Mutating a minibinder against a Roadblock/LAMTOR2 domain protein

The target was a Roadblock/LAMTOR2 domain-containing protein from Parachela: MMTTTKATRDMLDVDESEIDEILSRIKSHKGVLGVMVLTQDGVILRSTLDDETAASYASVVHDLVSRTRHGVRDLDPGNDLSFLRIRTKKHEIMVAPDRDYLLIVIQNPNAKEGQQEVLRVRSVQESDEDSDRIPK

The starting design was a 76-residue minibinder: SVMTFEEFLELLRNSSADDTPASSRALVAFLLSLAGSADDIEVEALFSRDGAGRKSPVDIIEEGLEESVAERRRRQ

The predicted pose of the binder on its target:
């Protein structure tokens, strides 16, 4: 008499739900503006950012990570990048590579509780819309 | 462990076998658009050996988020 095991499809479905829960938890940390998951090849699997902003960060971060990993492995093949932080005046970009994925988080570490900030890069429609808003 | 943006660019330049000037300029332009000045960019890179005991990416990120807040307070 043979027993059947559950198909791997159930494991894949649970894995996708688990990823979304993890991203929500990270997104709830102080000052987090966005969270992304990429493949090793730079393809976006998950993102909390709008598509244009996500694509811009993904392209740059993937290139940066790839160059950094190659440099380290050339000097010491048993060593690998585990964390990359780019600190700018307003934001921090953090990257934690995994075997199959890159986890990327953008943060304003000075954000006050209740403040909302939208992460945008290269806005082409930002010109007069803010000037039309009524102050107060 | 923390380096200036210029030190980081030098590291990348020395390590890349297929580096093109156009690719490097696009990367620099993007990072400068975020910071406004190369002097305002710092890079921290941490490395670890393969094997047991390596922290998960989620743990690393959550620790980094807390450290970022603490570091900004100390610089006040």
């Amino acid at each position: 008499m043979m027993t059947t095991t559950k198909a791997t499809r159930d494991m894949l479905d649970v894995d996708e739900s688990e990823i979304d829960e993890i991203l929500s938890r990270i997104k709830s940390h102080k000052g987090v503006l966005g969270v992304m998951v990429l493949t090793q090849d730079g393809v976006i699997l998950r993102s909390t950012l709008d598509d244009e902003t996500a694509a811009s960060y993904a392209s740059v971060v993937h290139d940066l990570v790839s160059r950094t990993r190659h440099g380290v492995r050339d000097l010491d093949p048993g060593n690998d990048l585990s964390f990359l932080r780019i600190r700018t005046k307003k934001h921090e970009i953090m990257v934690a590579p995994d075997r199959d994925y890159l986890l990327i988080v953008i943060q304003n570490p000075n954000a006050k509780e209740g403040q909302q900030e939208v992460l945008r890069v290269r806005s082409v429609q930002e010109s007069d819309e803010d000037s039309d808003r009524i102050p107060k | 462990s923390v380096m200036t943006f210029e030190e980081f660019l030098e590291l990348l330049r020395n390590s890349s076998a297929d580096d093109t000037p156009a690719s490097s300029r696009a990367l620099v332009a993007f990072l400068l658009s975020l910071a406004g000045s190369a002097d305002d960019i710092e890079v921290e890179a941490l490395f670890s050996r393969d094997g047991a005991g390596r922290k998960s990416p989620v743990d690393i990120i959550e620790e980094g988020l807390e450290e970022s807040v603490a570091e900004r307070r100390r610089r006040q």

The site spanned helices and a sheet on the target. The binder's first two helices lay against the target helix bearing Leu64 and Arg67, its strand paired with the target's Ser82 to Arg87, and its third helix covered a hydrophobic patch around the target's Ile26 and Met94. Every structure and binding outcome here came from prediction, not measurement. Each trial mutated the parent, meaning the best design so far.

In trial 1, the I60L variant's predicted affinity stayed level with the parent's. In the binder's third helix, Ile60 had touched the target's Phe83 and Ala96. Leucine kept the first contact and traded the second for target Ser82, apparently an even exchange between similar hydrophobic side chains.

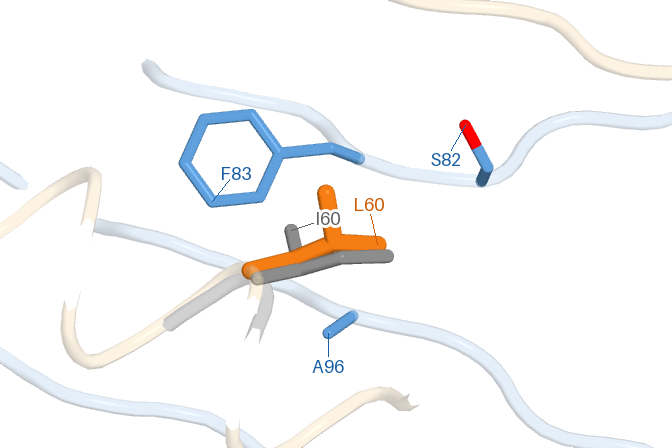
I60L is shown with the old side chain gray, the new one orange, and target Ser82, Phe83 and Ala96 blue. These views use one predicted model apiece and draw its polar contacts as dashes; the text follows the consensus of the predictions, so the two can differ.

The E44K variant of trial 2 was modelled as equivalent to the parent. On the binder's strand, lysine turned a salt bridge with target Arg85 into a meeting of like charges, but the backbone hydrogen bond survived. A new bridge from binder Glu71 to that arginine may have compensated.

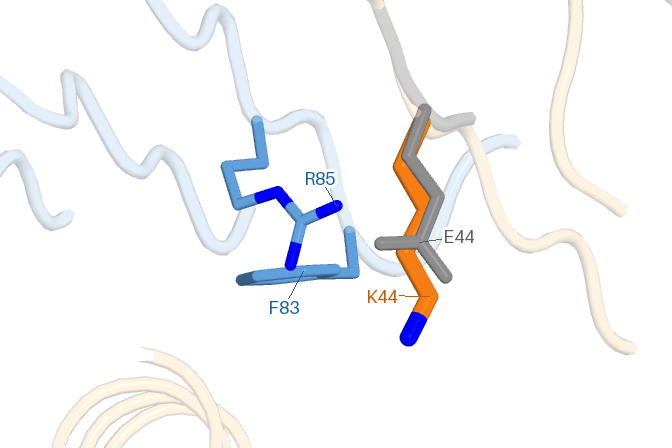
E44K is shown with target Phe83 and Arg85.

With E62I, in trial 3, affinity was expected to decrease sharply. Glu62, in the binder's third helix, had formed a salt bridge with target Arg25 and a hydrogen bond with target His29. Isoleucine can make neither, a plausible cause, although the variant could not be placed reliably on the target.

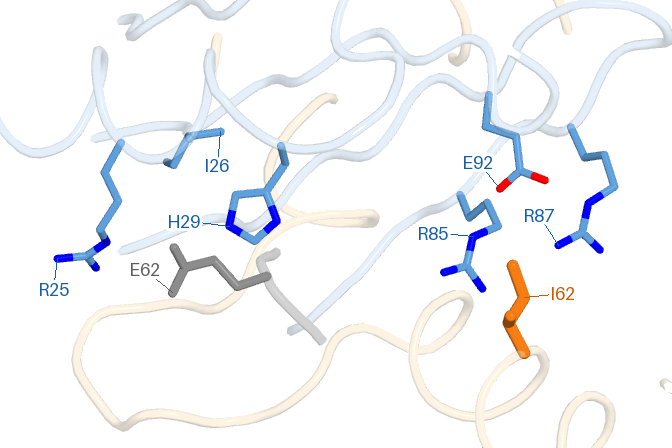
E62I is overlaid on the parent's pose, with target Arg25, Ile26 and His29.

In trial 4, the model indicated that D50T/P57E greatly weakened the interface. The binder's loop residue Asp50 had sat near the like-charged target Asp80, while its Pro57, in the third helix, had rested against target Ala96 and Asp98. Replacing a rigid proline with an acid near an aspartate may have been costly, but the variant had no dependable pose and neither mutation was tried alone.

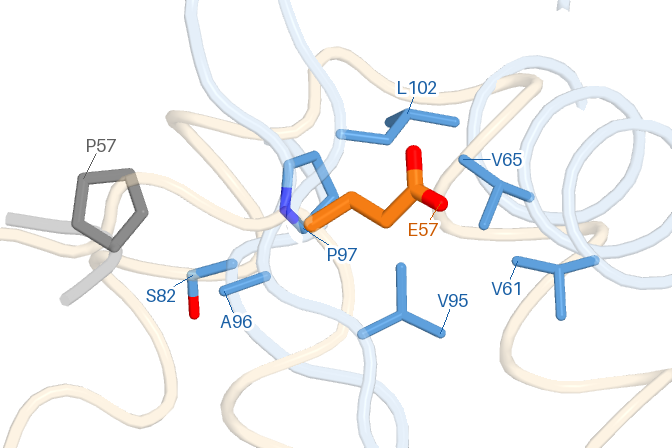
P57E is overlaid on the parent's pose, with target Val95, Ala96 and Pro97.

For L46Q, in trial 5, predicted binding was steady. Like leucine, glutamine on the binder's strand made backbone hydrogen bonds with target Ser82 and Phe83 and leaned against the latter. Strands pair through their main chains, which probably explains the tolerance.

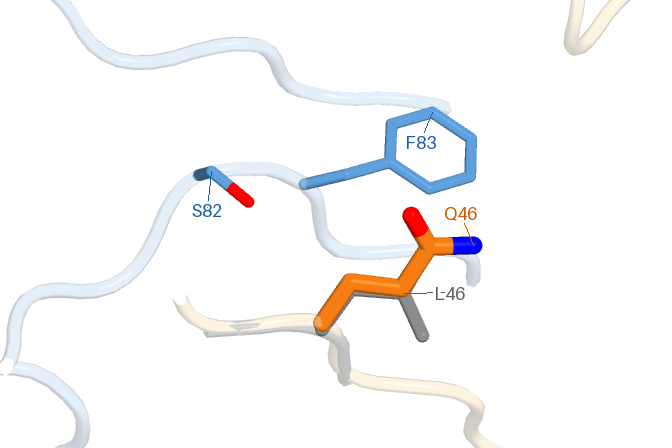
L46Q is shown with target Ser82 and Phe83.

For the A45I/R72Y variant of trial 6, computed affinity rose, and it became the parent. On the binder's strand, Ala45 had only grazed the target, whereas the larger isoleucine reached target Thr68. In the third helix, binder Arg72 had formed a salt bridge with target Glu92 but sat near the positive target Arg87. Tyrosine gave up both while keeping contact with target Pro109. Better filling, less repulsion or both could account for the gain.

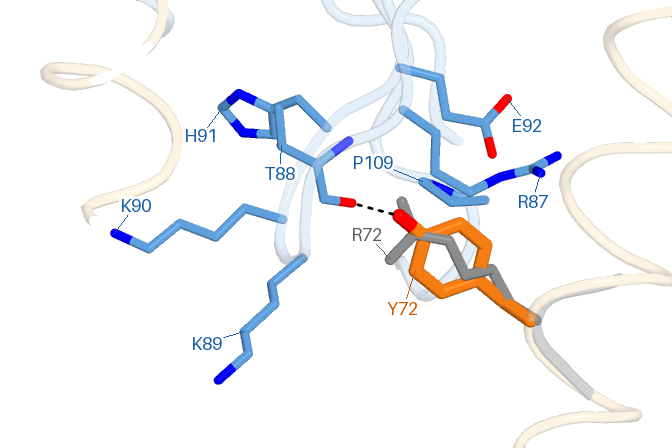
R72Y is shown with target Arg87, Glu92 and Pro109.

Set against this parent, the S16R/L46V variant of trial 7 was predicted to bind equally well. Arginine at binder loop position 16, like serine, only brushed target Asp74. Valine preserved the strand's pairing with target Ser82 and Phe83, so neither mutation changed much locally.

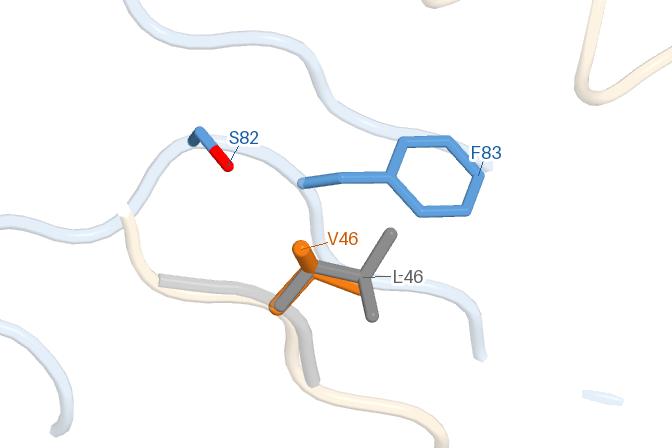
L46V is shown with target Ser82 and Phe83.

With E44Y/L65M, in trial 8, affinity was expected to decrease. Binder Tyr44 lost the salt bridge to target Arg85, although it hydrogen-bonded to target Arg87. In the third helix, binder Met65 gained target Ile26 but lost contact with target Val32 and a backbone hydrogen bond to target Gln107. Binder Ser68 also lost its bond to that glutamine. Since E44K had been tolerated, the missing salt bridge alone seemed an insufficient explanation.

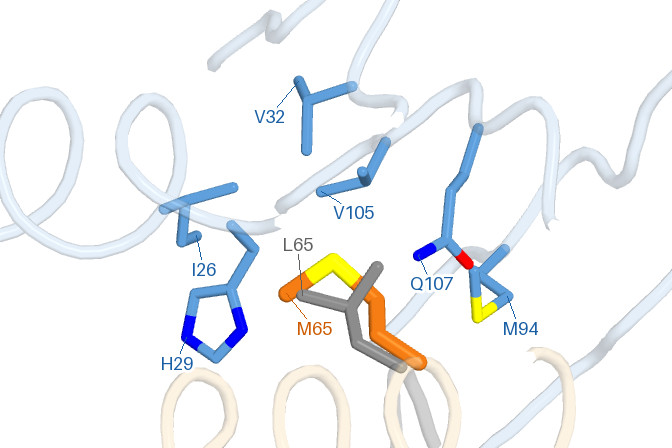
L65M is shown with target Ile26, Val32 and Gln107.

In trial 9, the model indicated that F47P strengthened the interface, and it was carried forward. At the end of the binder's strand, Phe47 had contacted target Val72 and Asn79, which proline merely skimmed. The neighbouring binder Ser48, however, gained contact with target Asp80 and a hydrogen bond to target Ser82. Proline restricts the backbone and may have held the following loop in a more suitable shape.

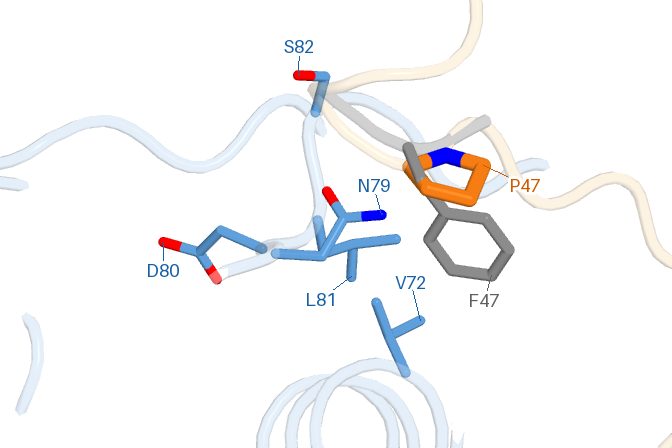
F47P is shown with target Val72, Asn79, Asp80 and Ser82.

For S16N, in trial 10, predicted binding was higher, and this variant became the parent. Binder Ser16 had made a backbone hydrogen bond to target Asp74. Asparagine instead lay against target Arg67, while binder Leu11 gained contact with target Gly71. The longer polar side chain may have helped seat the first helix and its loop.

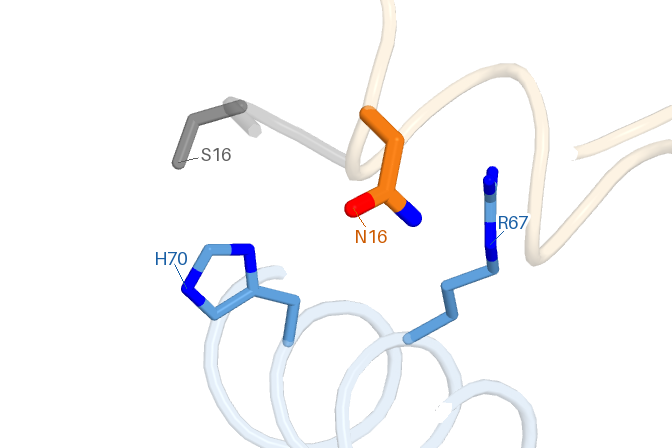
S16N is shown with target Arg67 and His70, with the old binder overlaid on the new pose.

In trial 11, the I61M variant's computed affinity stayed level. Ile61, in the binder's third helix, had nestled among target Ile26, Met94, Ala96, Leu103 and Val105. Methionine kept them all and added target Val95, suggesting that either hydrophobic side chain filled the pocket adequately.

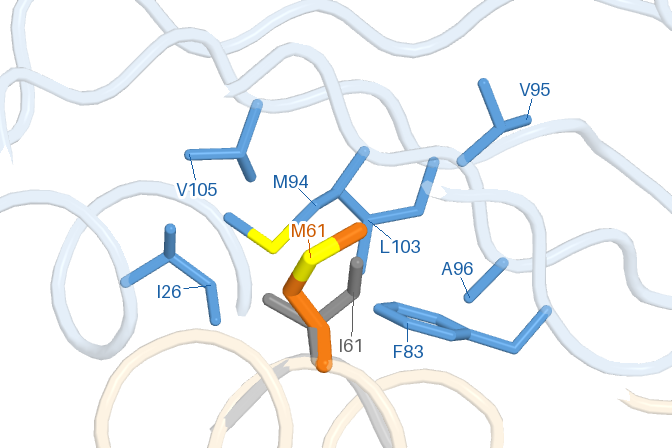
I61M is shown with target Ile26, Met94, Val95, Ala96, Leu103 and Val105.

The S15A/L65M variant of trial 12 was modelled as a match for the parent. In the binder's first helix, alanine still touched target His70 but lost target Asp74 and the hydrogen bond to the backbone of target Gly71. Binder Met65 again traded target Val32 for Ile26. Its tolerance here hinted that E44Y had contributed to the decline in trial 8, though the parents and accompanying mutations differed.

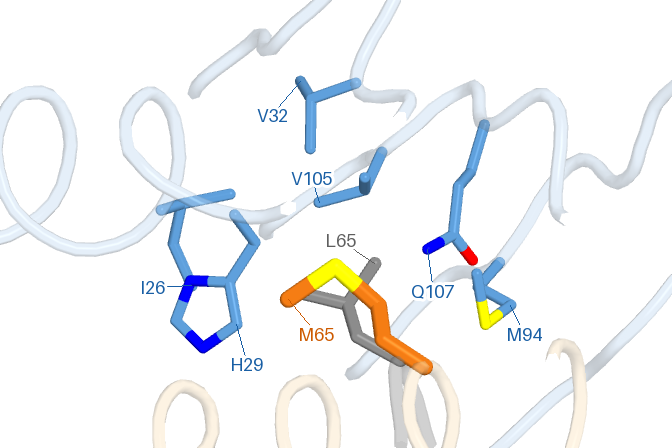
L65M is shown with target Ile26, His29, Val32 and Met94.

With A26R/A52R, in trial 13, affinity was expected to stay put. Binder Ala26, in the second helix, had no lasting target contact, and binder Ala52, in a loop, only grazed target Ser82. Neither arginine found a steady partner, so the added charges probably remained in solvent.

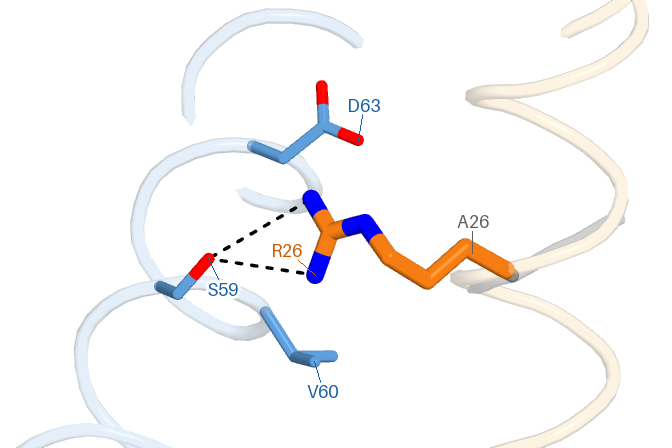
A26R is shown with target Ser59, Val60 and Asp63.

In trial 14, S48A left the modelled interface as strong as the parent's. This binder loop residue lost its hydrogen bond to target Ser82 but kept its backbone bonds to target Asn79 and Asp80. The hydroxyl therefore seemed dispensable, and its bond was unlikely to be the whole reason for the gain from F47P.

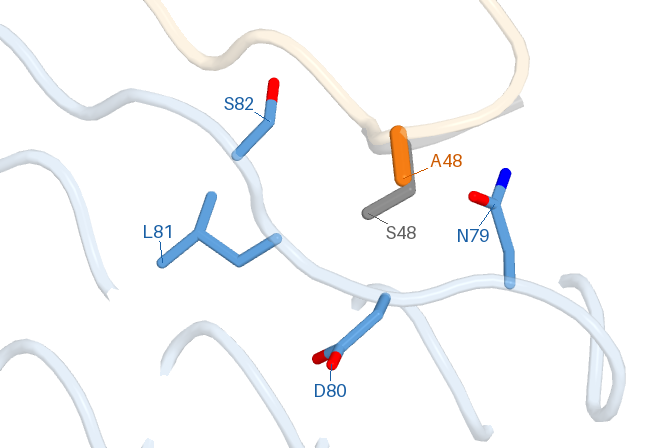
S48A is shown with target Asn79, Asp80 and Ser82.

For A35M, in trial 15, predicted binding was steady. In the binder's second helix, alanine had touched target Thr88, whereas methionine reached target Tyr57, His91, Glu92 and Ile93. Losses elsewhere, including the salt bridge from binder Asp40 to target Lys89, may have offset the broader contact.

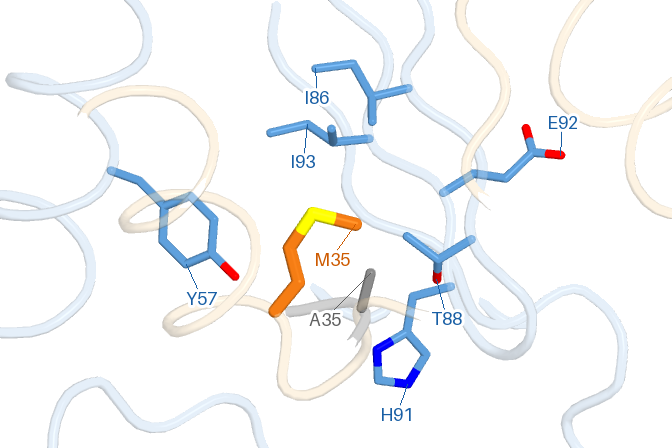
A35M is shown with target Tyr57, Thr88, His91 and Ile93, with the old binder overlaid on the new pose.

Trial 16 applied L46Q to the current parent, and computed affinity stayed level. Glutamine again preserved the backbone pairing with target Ser82 and Phe83, consistent with a position that relied mostly on its main chain.

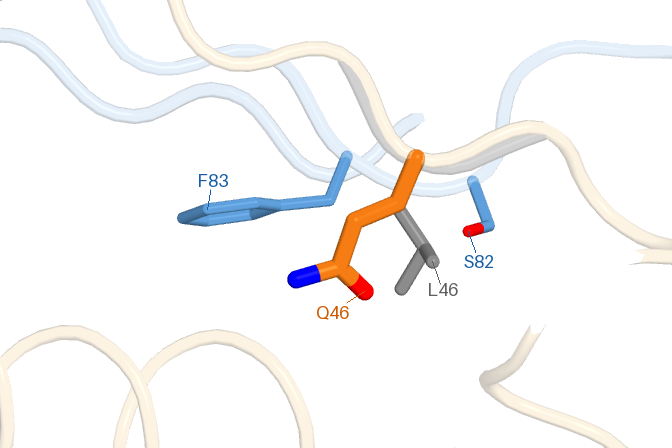
L46Q is shown beside target Ser82 and Phe83.

The best design carried A45I/R72Y, F47P and S16N, and was predicted to bind far better than the start: SVMTFEEFLELLRNSNADDTPASSRALVAFLLSLAGSADDIEVEILPSRDGAGRKSPVDIIEEGLEESVAEYRRRQ

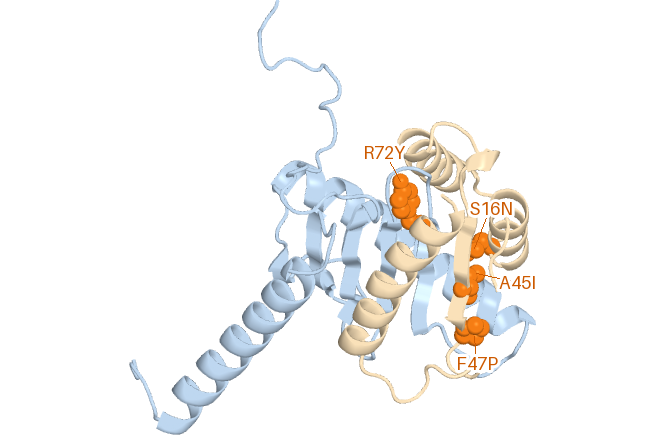
The final complex is shown with the target pale blue, the binder pale orange and the mutated side chains as orange spheres.

The predictions favored a binder whose strand paired with the target's Ser82 to Arg87, flanked by hydrophobic helical faces. On one side, binder Phe8, Leu27 and Phe30, which were never mutated, covered target Tyr57, Val60 and Leu64. On the other, binder positions 60, 61 and 65 carried nonpolar side chains, and similar replacements brought no gain. Binder positions 46 and 48 bonded largely through the backbone and accepted other side chains.

The preferred binder also had asparagine at 16, proline at 47, and the combination of a larger hydrophobic residue at 45 with an uncharged aromatic at 72. The predictions favored keeping binder Glu62 beside target Arg25 and His29, and argued against a hydrophobic replacement there and against the pairs D50T/P57E and E44Y/L65M. Charges without a partner offered no predicted benefit, and extra contacts alone did not ensure one.